# Mutating a nanobody against yeast OST6

The target is the thioredoxin domain of OST6, a subunit of the dolichyl-diphosphooligosaccharide--protein glycosyltransferase of *Saccharomyces cerevisiae*.

Target sequence: QLKDDTGVITVTADNYPLLSRGVPGYFNILYITMRGTNSNGMSCQLCHDFEKTYHAVADVIRSQAPQSLNLFFTVDVNEVPQLVKDLKLQNVPHLVVYPPAESNKQSQFEWKTSPFYQYSLVPENAEN

Starting nanobody, numbered sequentially like the target: EVQLLESGGGEVQPGGSLRLSCAASGFTISTYYMSWYRQAPGKQREWVSIIETSGDTNYAESVKGRFTISRDNAKNTLYLQMSSLRAEDTAVYYCARHPNYGGVSLTGDDADYWGQGTLVTVKP

Structure prediction before any mutation:
């Protein structure tokens, strides 16, 4: 697996089929971001701002809780459009968390079909 | 209440120019991503241009180099300067506001408010 200096694994179109099988005994944590723009020319500033926070958290967990069973991934939706389709994503950024699979889900765990938690990373209330 | 009021449409000869305006009320235009869209008769609505809260702009390839989006924050008004107009630019042009939740839609059209549109006709 390809980890950067903070222990975060970059998902690419090439490695997505393998990585999307997941690791059932670990929290699989996906930061879903967009580099570049969407089809309406919009760039995602929040995605860029939060990515720094995400890597900092991964680095702290790697250094201060090395026995924890966490895998941190980043996925750029422009690089891996199949993920958008597989998880039915409608916006960015998101944090997607797959808890460690219990023994009763071990044979069926994969990102596409397994239950996950999705957390919005949008800051406070929209202006009226 | 949020309102977007387009104006400036009309008939123009090929190669001509028009400036569209979108007067906004009920919100501060500079705090939202703002866009122009257009819809030709019998066609799906298509994105034309966007100006982001930062002031950065982007354009559909079909209009790049010919159209310029801008805003006047003091007048709370969005503009689309159109030049070198072609018959294919004939459409109803709409001003649109995008939600400012911090995120970006992947589904293409997330606009929460639209104007009524202004017709631009480029004579053949």

All structures and binding effects here are computed, not measured, and may be mistaken.

## 1. Y101D, G103Y and D110N

Y101D, G103Y and D110N all lie in the nanobody's CDR3 loop. Y101 rests on target V122, G103 grazes target L46, V92, P93 and V122, and D110 brushes target M42.

The mutant is predicted to bind better and becomes the parent sequence. Y103 lies against target N91, V92, P93 and V122 and hydrogen-bonds to the L121 backbone, while D101 and N110 make only light contact. Filling the space beside glycine plausibly helps, although the mutations are not tested separately.

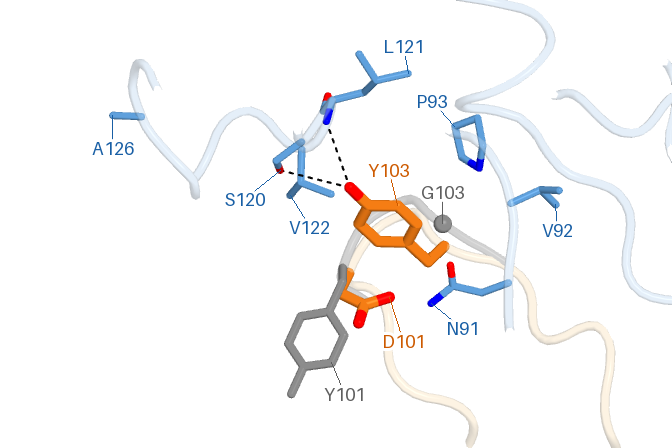
G103Y and Y101D near target N91, V92, P93, L121 and V122, with old side chains gray, new ones orange and target residues blue. In every panel, a dashed line is a polar contact in that particular model; only those that persist from model to model count as bonds in the text.

## 2. I50F and H98Y

I50F enlarges a CDR2 residue touching target G41 and M42, and H98Y enlarges a CDR3 residue also touching M42.

The modelled interaction gets much weaker. Both rings keep those contacts, but nanobody Y33 loses its hydrogen bond to target S43, and nanobody Y37 and W47 lose theirs to target N40. Extra bulk may displace this target loop.

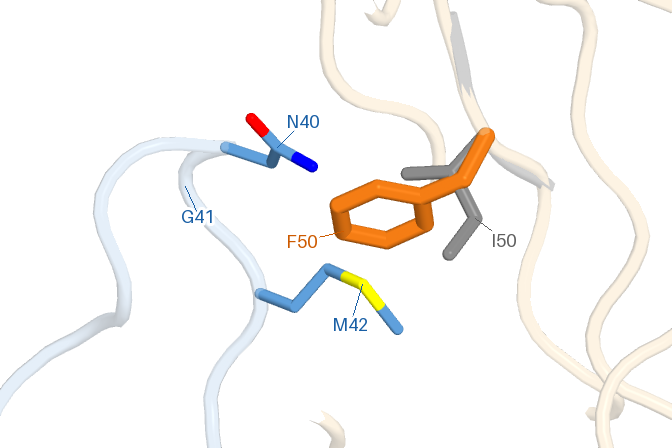
I50F beside target N40, G41 and M42, with the old binder laid onto the new pose.

## 3. P99K, V104I and S105D

This mutant carries P99K, V104I and S105D in CDR3. P99 has no steady target contact. V104 touches target M34, N38 and C44 and pairs backbones with V92, while the S105 backbone hydrogen-bonds to target N38.

Predicted binding hardly changes, so the parent sequence stays. I104 additionally reaches target M42, D105 keeps the backbone bond, and K99 finds no partner. Contacts lost at target V92 and Q90 may offset the gain.

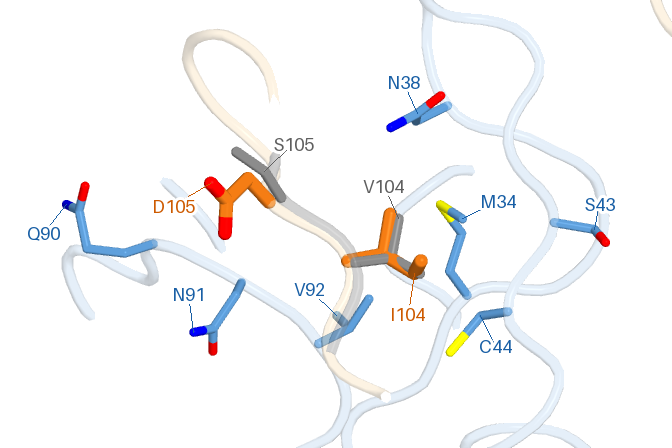
V104I and S105D among target M34, N38, C44, N91 and V92.

## 4. G102V, S105Q and G108Q

G102V, S105Q and G108Q enlarge small CDR3 residues. G102 skims target C44, L46, V92 and P93, S105 bonds to target N38, and G108 grazes target N40.

The predicted effect is strongly negative. V102 meets target L46, Q108 engages target S39 and N40, and Q105 keeps its bond, but contacts with target S43, V77 and Q90 disappear elsewhere. The glycines may permit a loop shape that larger residues disfavor.

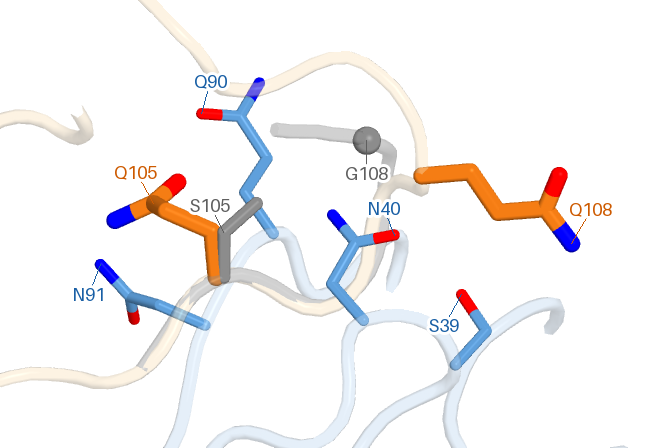
S105Q and G108Q near target S39, N40, Q90 and N91.

## 5. D101N, Y103G and T107P

Next come D101N, Y103G and T107P in CDR3. D101 brushes target V122, Y103 covers target N91, V92, P93 and V122, and T107 touches and hydrogen-bonds to target Q90.

Together they are predicted to destabilize the complex greatly. N101 settles on target V122, but G103 and P107 make only faint contact, and nanobody S105 loses its bond to target N38. Both the missing ring and proline's backbone constraint could contribute.

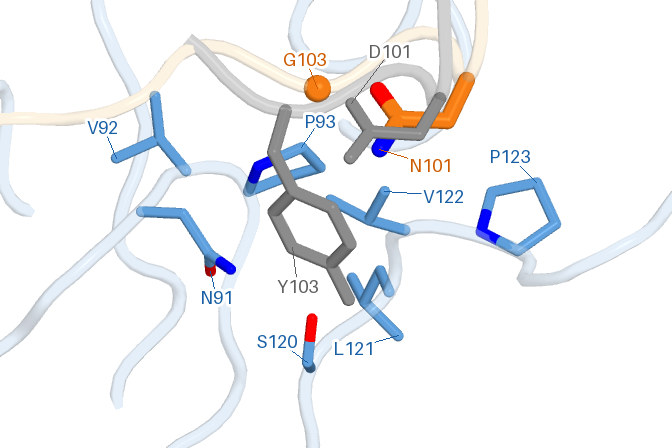
Y103G and D101N beside target N91, V92, P93 and V122.

## 6. Y103F, V104L and S105Y

Y103F removes the hydroxyl that bonds to target L121. V104L enlarges the side chain against target M34, N38 and C44, and S105Y adds a ring where the backbone bonds to N38.

This mutant is predicted to bind much worse. F103 retains only target N91 and V122, although L104 spreads to target M42, S43 and V92, and Y105 reaches target N91. The larger residues may shift CDR3, since contacts with target V77 and Q90 are lost nearby.

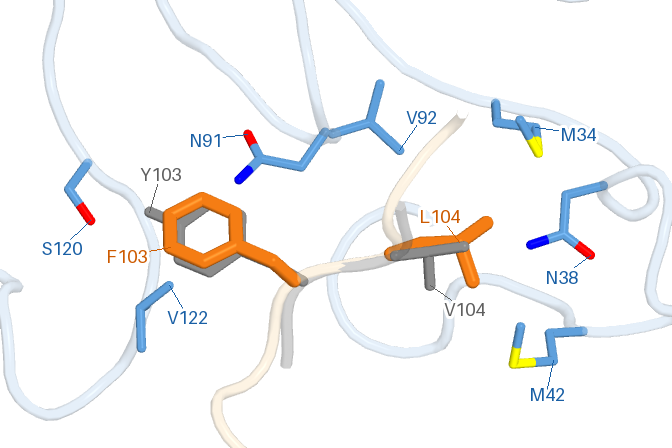
V104L and Y103F among target M34, N38, M42, N91 and V122.

## 7. E52Q, Y103G and T107F

E52Q neutralizes a CDR2 residue hydrogen-bonded to target S43. Y103G removes the ring from target P93 and its neighbors, and T107F replaces the threonine bonded to target Q90.

A far weaker modelled interaction results. Q52 preserves the bonds to target S43 and F107 lies against target V84 and Q90, but G103 scarcely reaches the target. The lost tyrosine, shared with mutant 5, is a likely contributor.

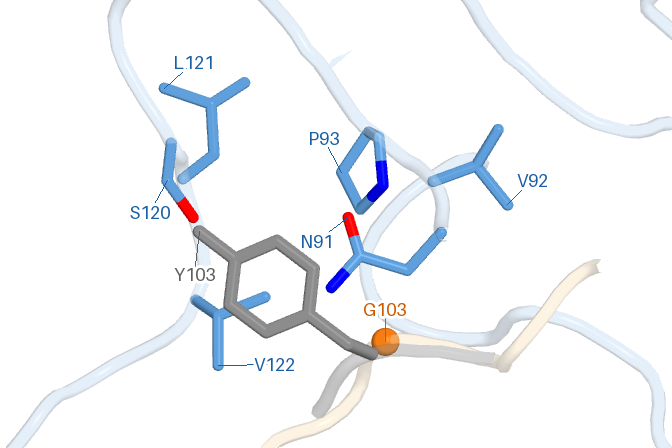
Y103G facing target N91, V92, P93, L121 and V122.

## 8. Y103L and S105N

Y103L puts an aliphatic side chain where tyrosine spans target N91, V92, P93 and V122. S105N changes the residue bonded to target N38.

The predicted effect is about neutral, and neither mutation is kept. L103 touches target N91 and V122, and N105 retains the backbone bond. A sizeable hydrophobic residue can apparently stand in for tyrosine, even without bonding to target L121.

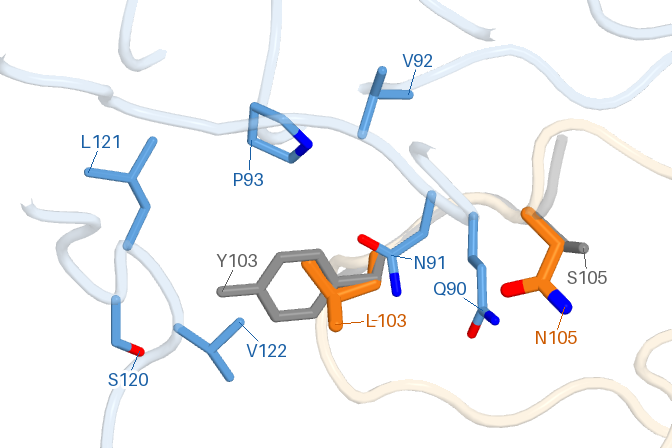
Y103L and S105N near target Q90, N91, P93 and V122.

## 9. S105H and G108H

S105H and G108H introduce histidines where the nanobody bonds to target N38 and brushes target N40, respectively.

The pair is predicted to destabilize the complex. Neither histidine adds a contact, while nanobody V104, L106 and T107 lose packing against target N38, V77 and Q90, respectively. Accommodating the rings may loosen this stretch of CDR3.

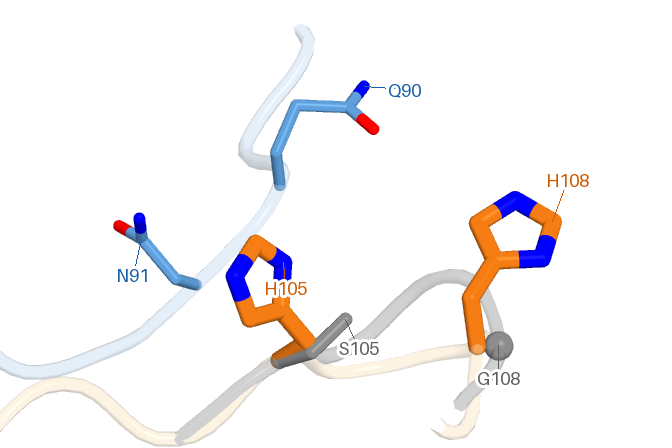
S105H and G108H with target Q90 and N91.

## 10. D101N, Y103G and N110D

D101N changes a light contact with target V122. Y103G and N110D restore starting residues where tyrosine covers target N91, V92, P93 and V122 and asparagine grazes target M42.

The modelled interaction gets weaker. N101 rests on target V122 and nanobody R97 gains a salt bridge with target E127, but G103 and D110 touch the target only lightly. Those gains apparently cannot replace a large side chain at 103.

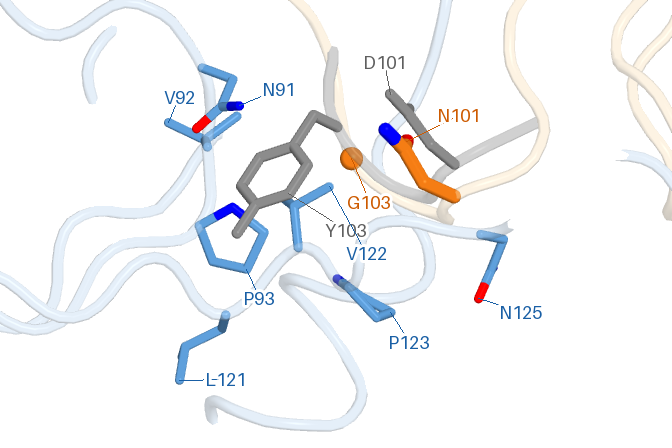
Y103G and D101N near target N91, P93, L121 and V122.

## 11. Y33T, E52Y and V104M

Y33T shrinks a CDR1 residue that touches target M42 and bonds to S43. E52Y replaces another partner of target S43, and V104M lengthens the side chain against target M34, N38 and C44.

Binding is predicted to be far worse. The nanobody cannot be placed reliably, so there are no new contacts to interpret. Disturbing both partners of target S43 is one possible cause.

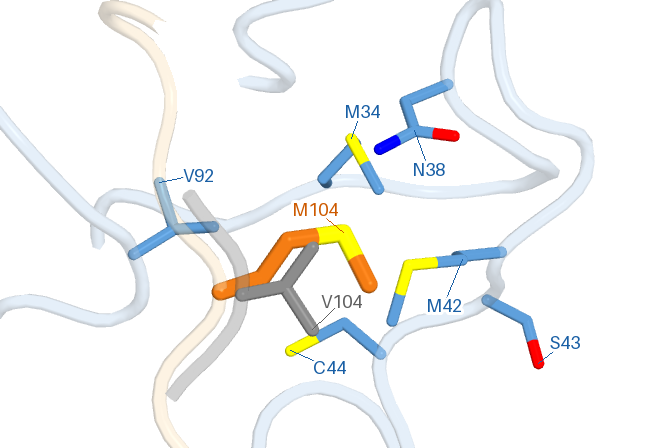
V104M with target M34, N38, M42, S43 and C44.

## 12. Y103A and S105D

Y103A trims the side chain over target N91, V92, P93 and V122 to a methyl group. S105D adds a charge at the residue bonded to target N38.

Here the predicted effect is negative. A103 reaches only target N91, and nanobody V104 slips off target M34 and N38, though D105 keeps its bond. Since mutant 3 tolerates S105D, alanine is probably too small.

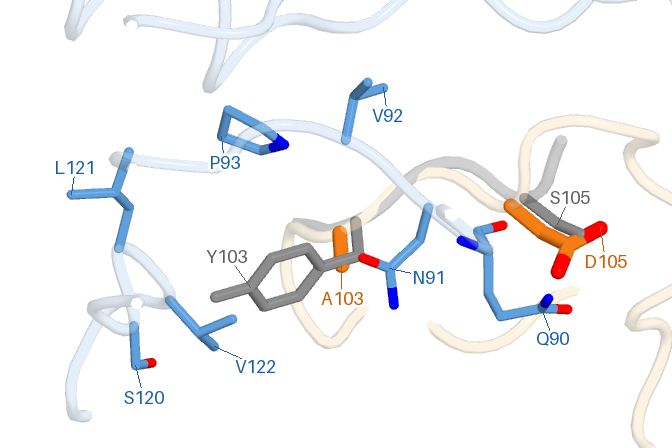
Y103A and S105D beside target Q90, N91, P93 and V122.

## 13. P99N, T107F and N110D

This mutant combines P99N, T107F and N110D. P99 lacks a steady partner, T107 bonds to target Q90, and N110 skims target M42.

The modelled interaction is about as strong as before, and the parent sequence stands. F107 leans on target Q90 without the hydrogen bond, D110 touches target M42, and N99 remains unengaged. The threonine hydroxyl therefore seems dispensable.

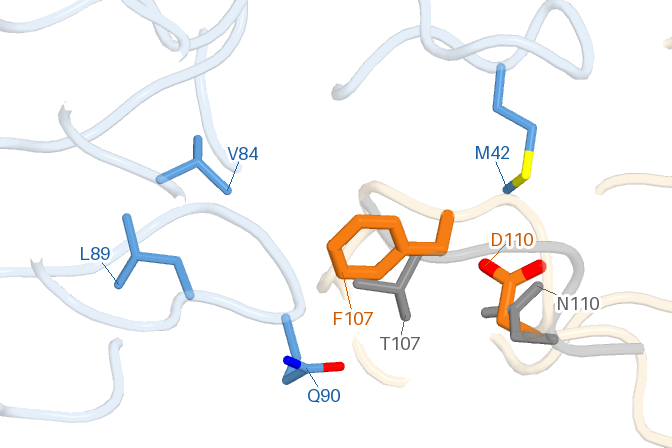
T107F and N110D near target M42, V84, L89 and Q90.

## 14. H98F and Y103I

H98F swaps the ring against target M42, and Y103I replaces the tyrosine across target N91, V92, P93 and V122.

Predicted stability stays roughly level, and both mutations are dropped. F98 still meets target M42, while I103 touches only target N91. Alanine makes that same contact in mutant 12, so contacts at 103 do not explain the different outcomes.

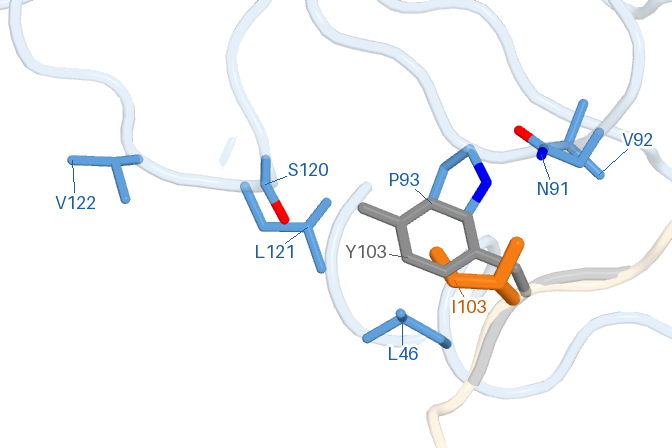
Y103I beside target L46, N91, V92, P93 and V122.

## 15. V104I and T107V

V104I adds a carbon beside target M34, N38 and C44. T107V exchanges the hydroxyl bonded to target Q90 for a methyl group.

The mutant is predicted to bind slightly better and becomes the parent sequence. I104 keeps valine's contacts and adds target M42 and S43, while V107 still rests on target Q90. Fuller packing may explain the small gain, but neither mutation is isolated.

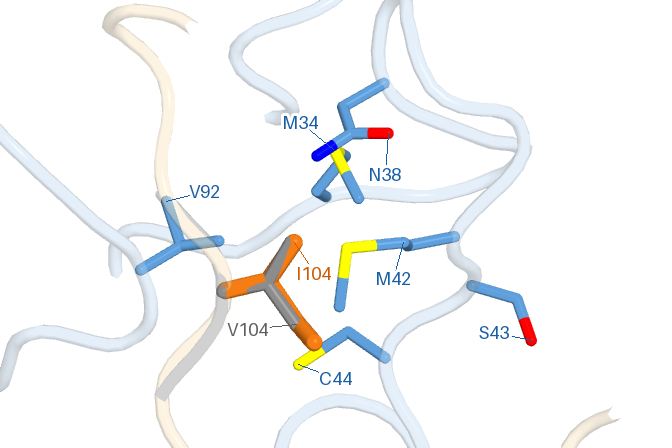
V104I among target M34, N38, M42, S43 and C44.

## 16. T31S, T57I and S105D

T31S in CDR1 and T57I in CDR2 alter residues with no lasting target contact. S105D changes the serine bonded to target N38.

No clear change in binding is predicted, so none is carried forward. S31 and I57 find no partners, and D105 keeps the bond, presumably because it comes from the backbone.

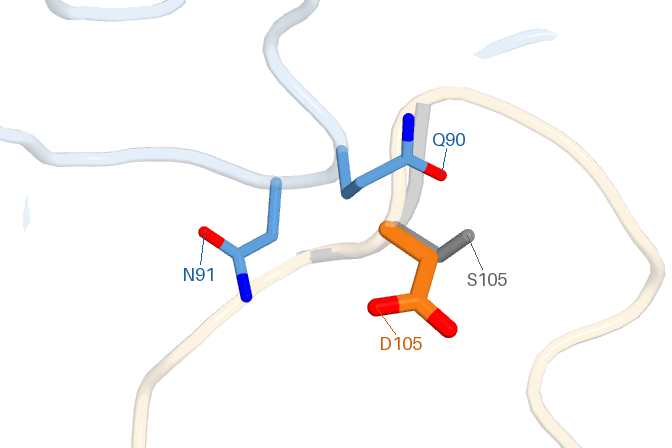
S105D beside target Q90 and N91.

## 17. T57I, S105D and A111V

T57I and S105D now accompany A111V in CDR3. Of the old residues, only S105 steadily engages the target, at N38.

The predicted effect is again neutral, leaving the parent sequence unchanged. D105 holds its bond, and I57 and V111 make no steady contact. New backbone bonds from nanobody G108 and D109 to target N40 may balance packing lost at target N38 and Q90.

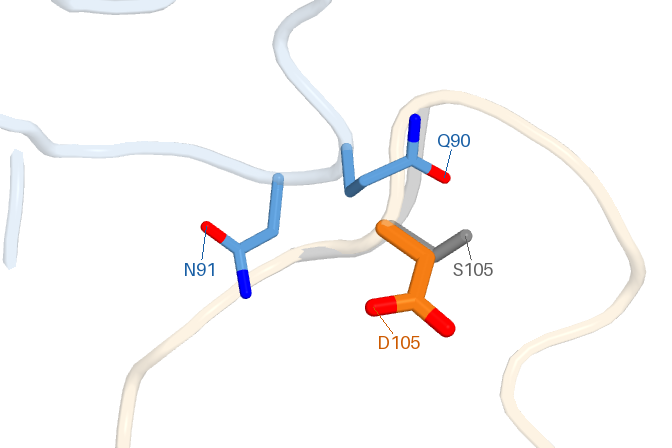
S105D near target Q90 and N91.

## 18. T57I, P99K and S105D

Here T57I and S105D are joined by P99K. Neither T57 nor P99 has a steady target partner, while S105 bonds to target N38.

The combination is predicted to stabilize the complex and becomes the parent sequence. I57 and K99 remain unengaged, and D105 only grazes target N38, Q90 and N91. Nanobody N110 gains packing on target M42, while I104 loses it there and at target N38. These contacts do not explain the improvement. Replacing proline might relax CDR3, but mutant 3 also contains P99K without benefit, so context seems to matter.

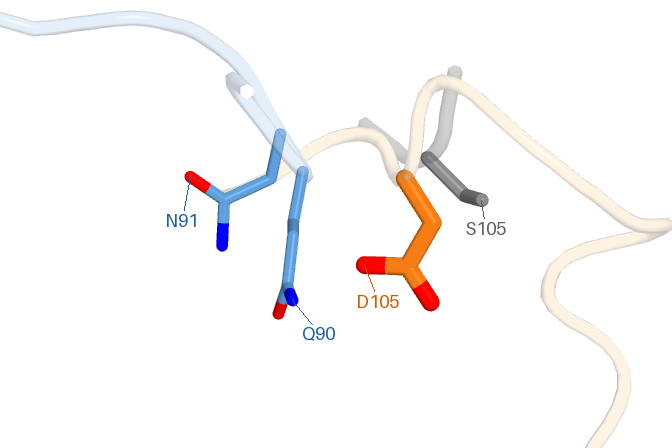
S105D with target Q90 and N91.

## 19. Y103G and I104A

Y103G and I104A shrink adjacent CDR3 residues. Y103 covers target N91, V92, P93 and V122, and I104 sits against target M34 and C44.

The modelled interaction weakens sharply, and the mutant is discarded. G103 makes only glancing contacts, and A104 loses target M34 while keeping C44 and the V92 backbone bond. Backbone pairing seems insufficient without side chains filling the space around it.

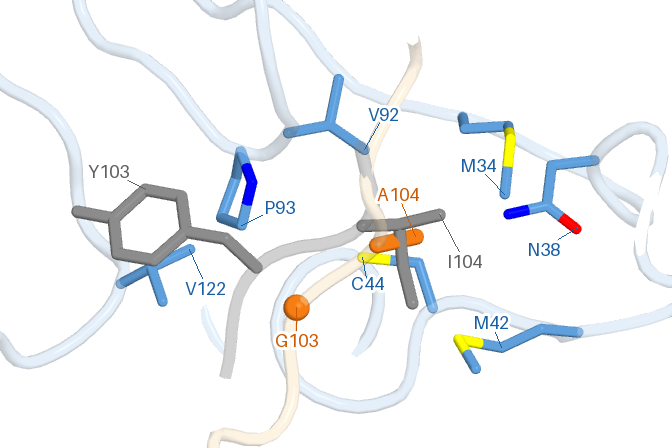
I104A and Y103G near target M34, C44, V92, P93 and V122.

## The resulting nanobody and what OST6 favors

Mutant 18 is the best overall and is predicted to bind far better than the starting nanobody, with a confidently modelled interface. It carries T57I, P99K, Y101D, G103Y, V104I, S105D, T107V and D110N.

Final sequence: EVQLLESGGGEVQPGGSLRLSCAASGFTISTYYMSWYRQAPGKQREWVSIIETSGDINYAESVKGRFTISRDNAKNTLYLQMSSLRAEDTAVYYCARHKNDGYIDLVGDNADYWGQGTLVTVKP

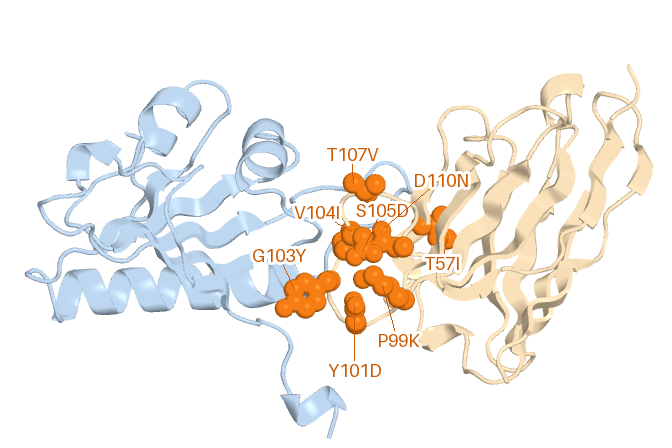
The final complex, with the target pale blue, the nanobody pale orange and side chains that differ from the start as orange spheres.

The predictions favor a CDR3 that combines backbone pairing with hydrophobic packing. Nanobody position 103 suits a large side chain, with tyrosine covering target N91, V92, P93 and V122 and bonding to L121; leucine and isoleucine appear tolerated. Position 104 suits isoleucine or valine against target M34 and C44. Nanobody L106, never mutated, lies against target V84 and L89 through V92. Position 107 accepts nonpolar residues.

The target loop from N40 to S43 is held by nanobody Y33, Y37, W47, E52 and N58 through hydrogen bonds, with I50 and H98 against target M42. The models favor preserving this mix of aromatic, polar and hydrophobic residues.

They disfavor glycine or alanine at 103, enlarging 50 and 98 together, and combinations that replace G102 or G108, alter both Y33 and E52, or put leucine, methionine or alanine at 104. Because every mutant combines mutations, each of these preferences remains an inference.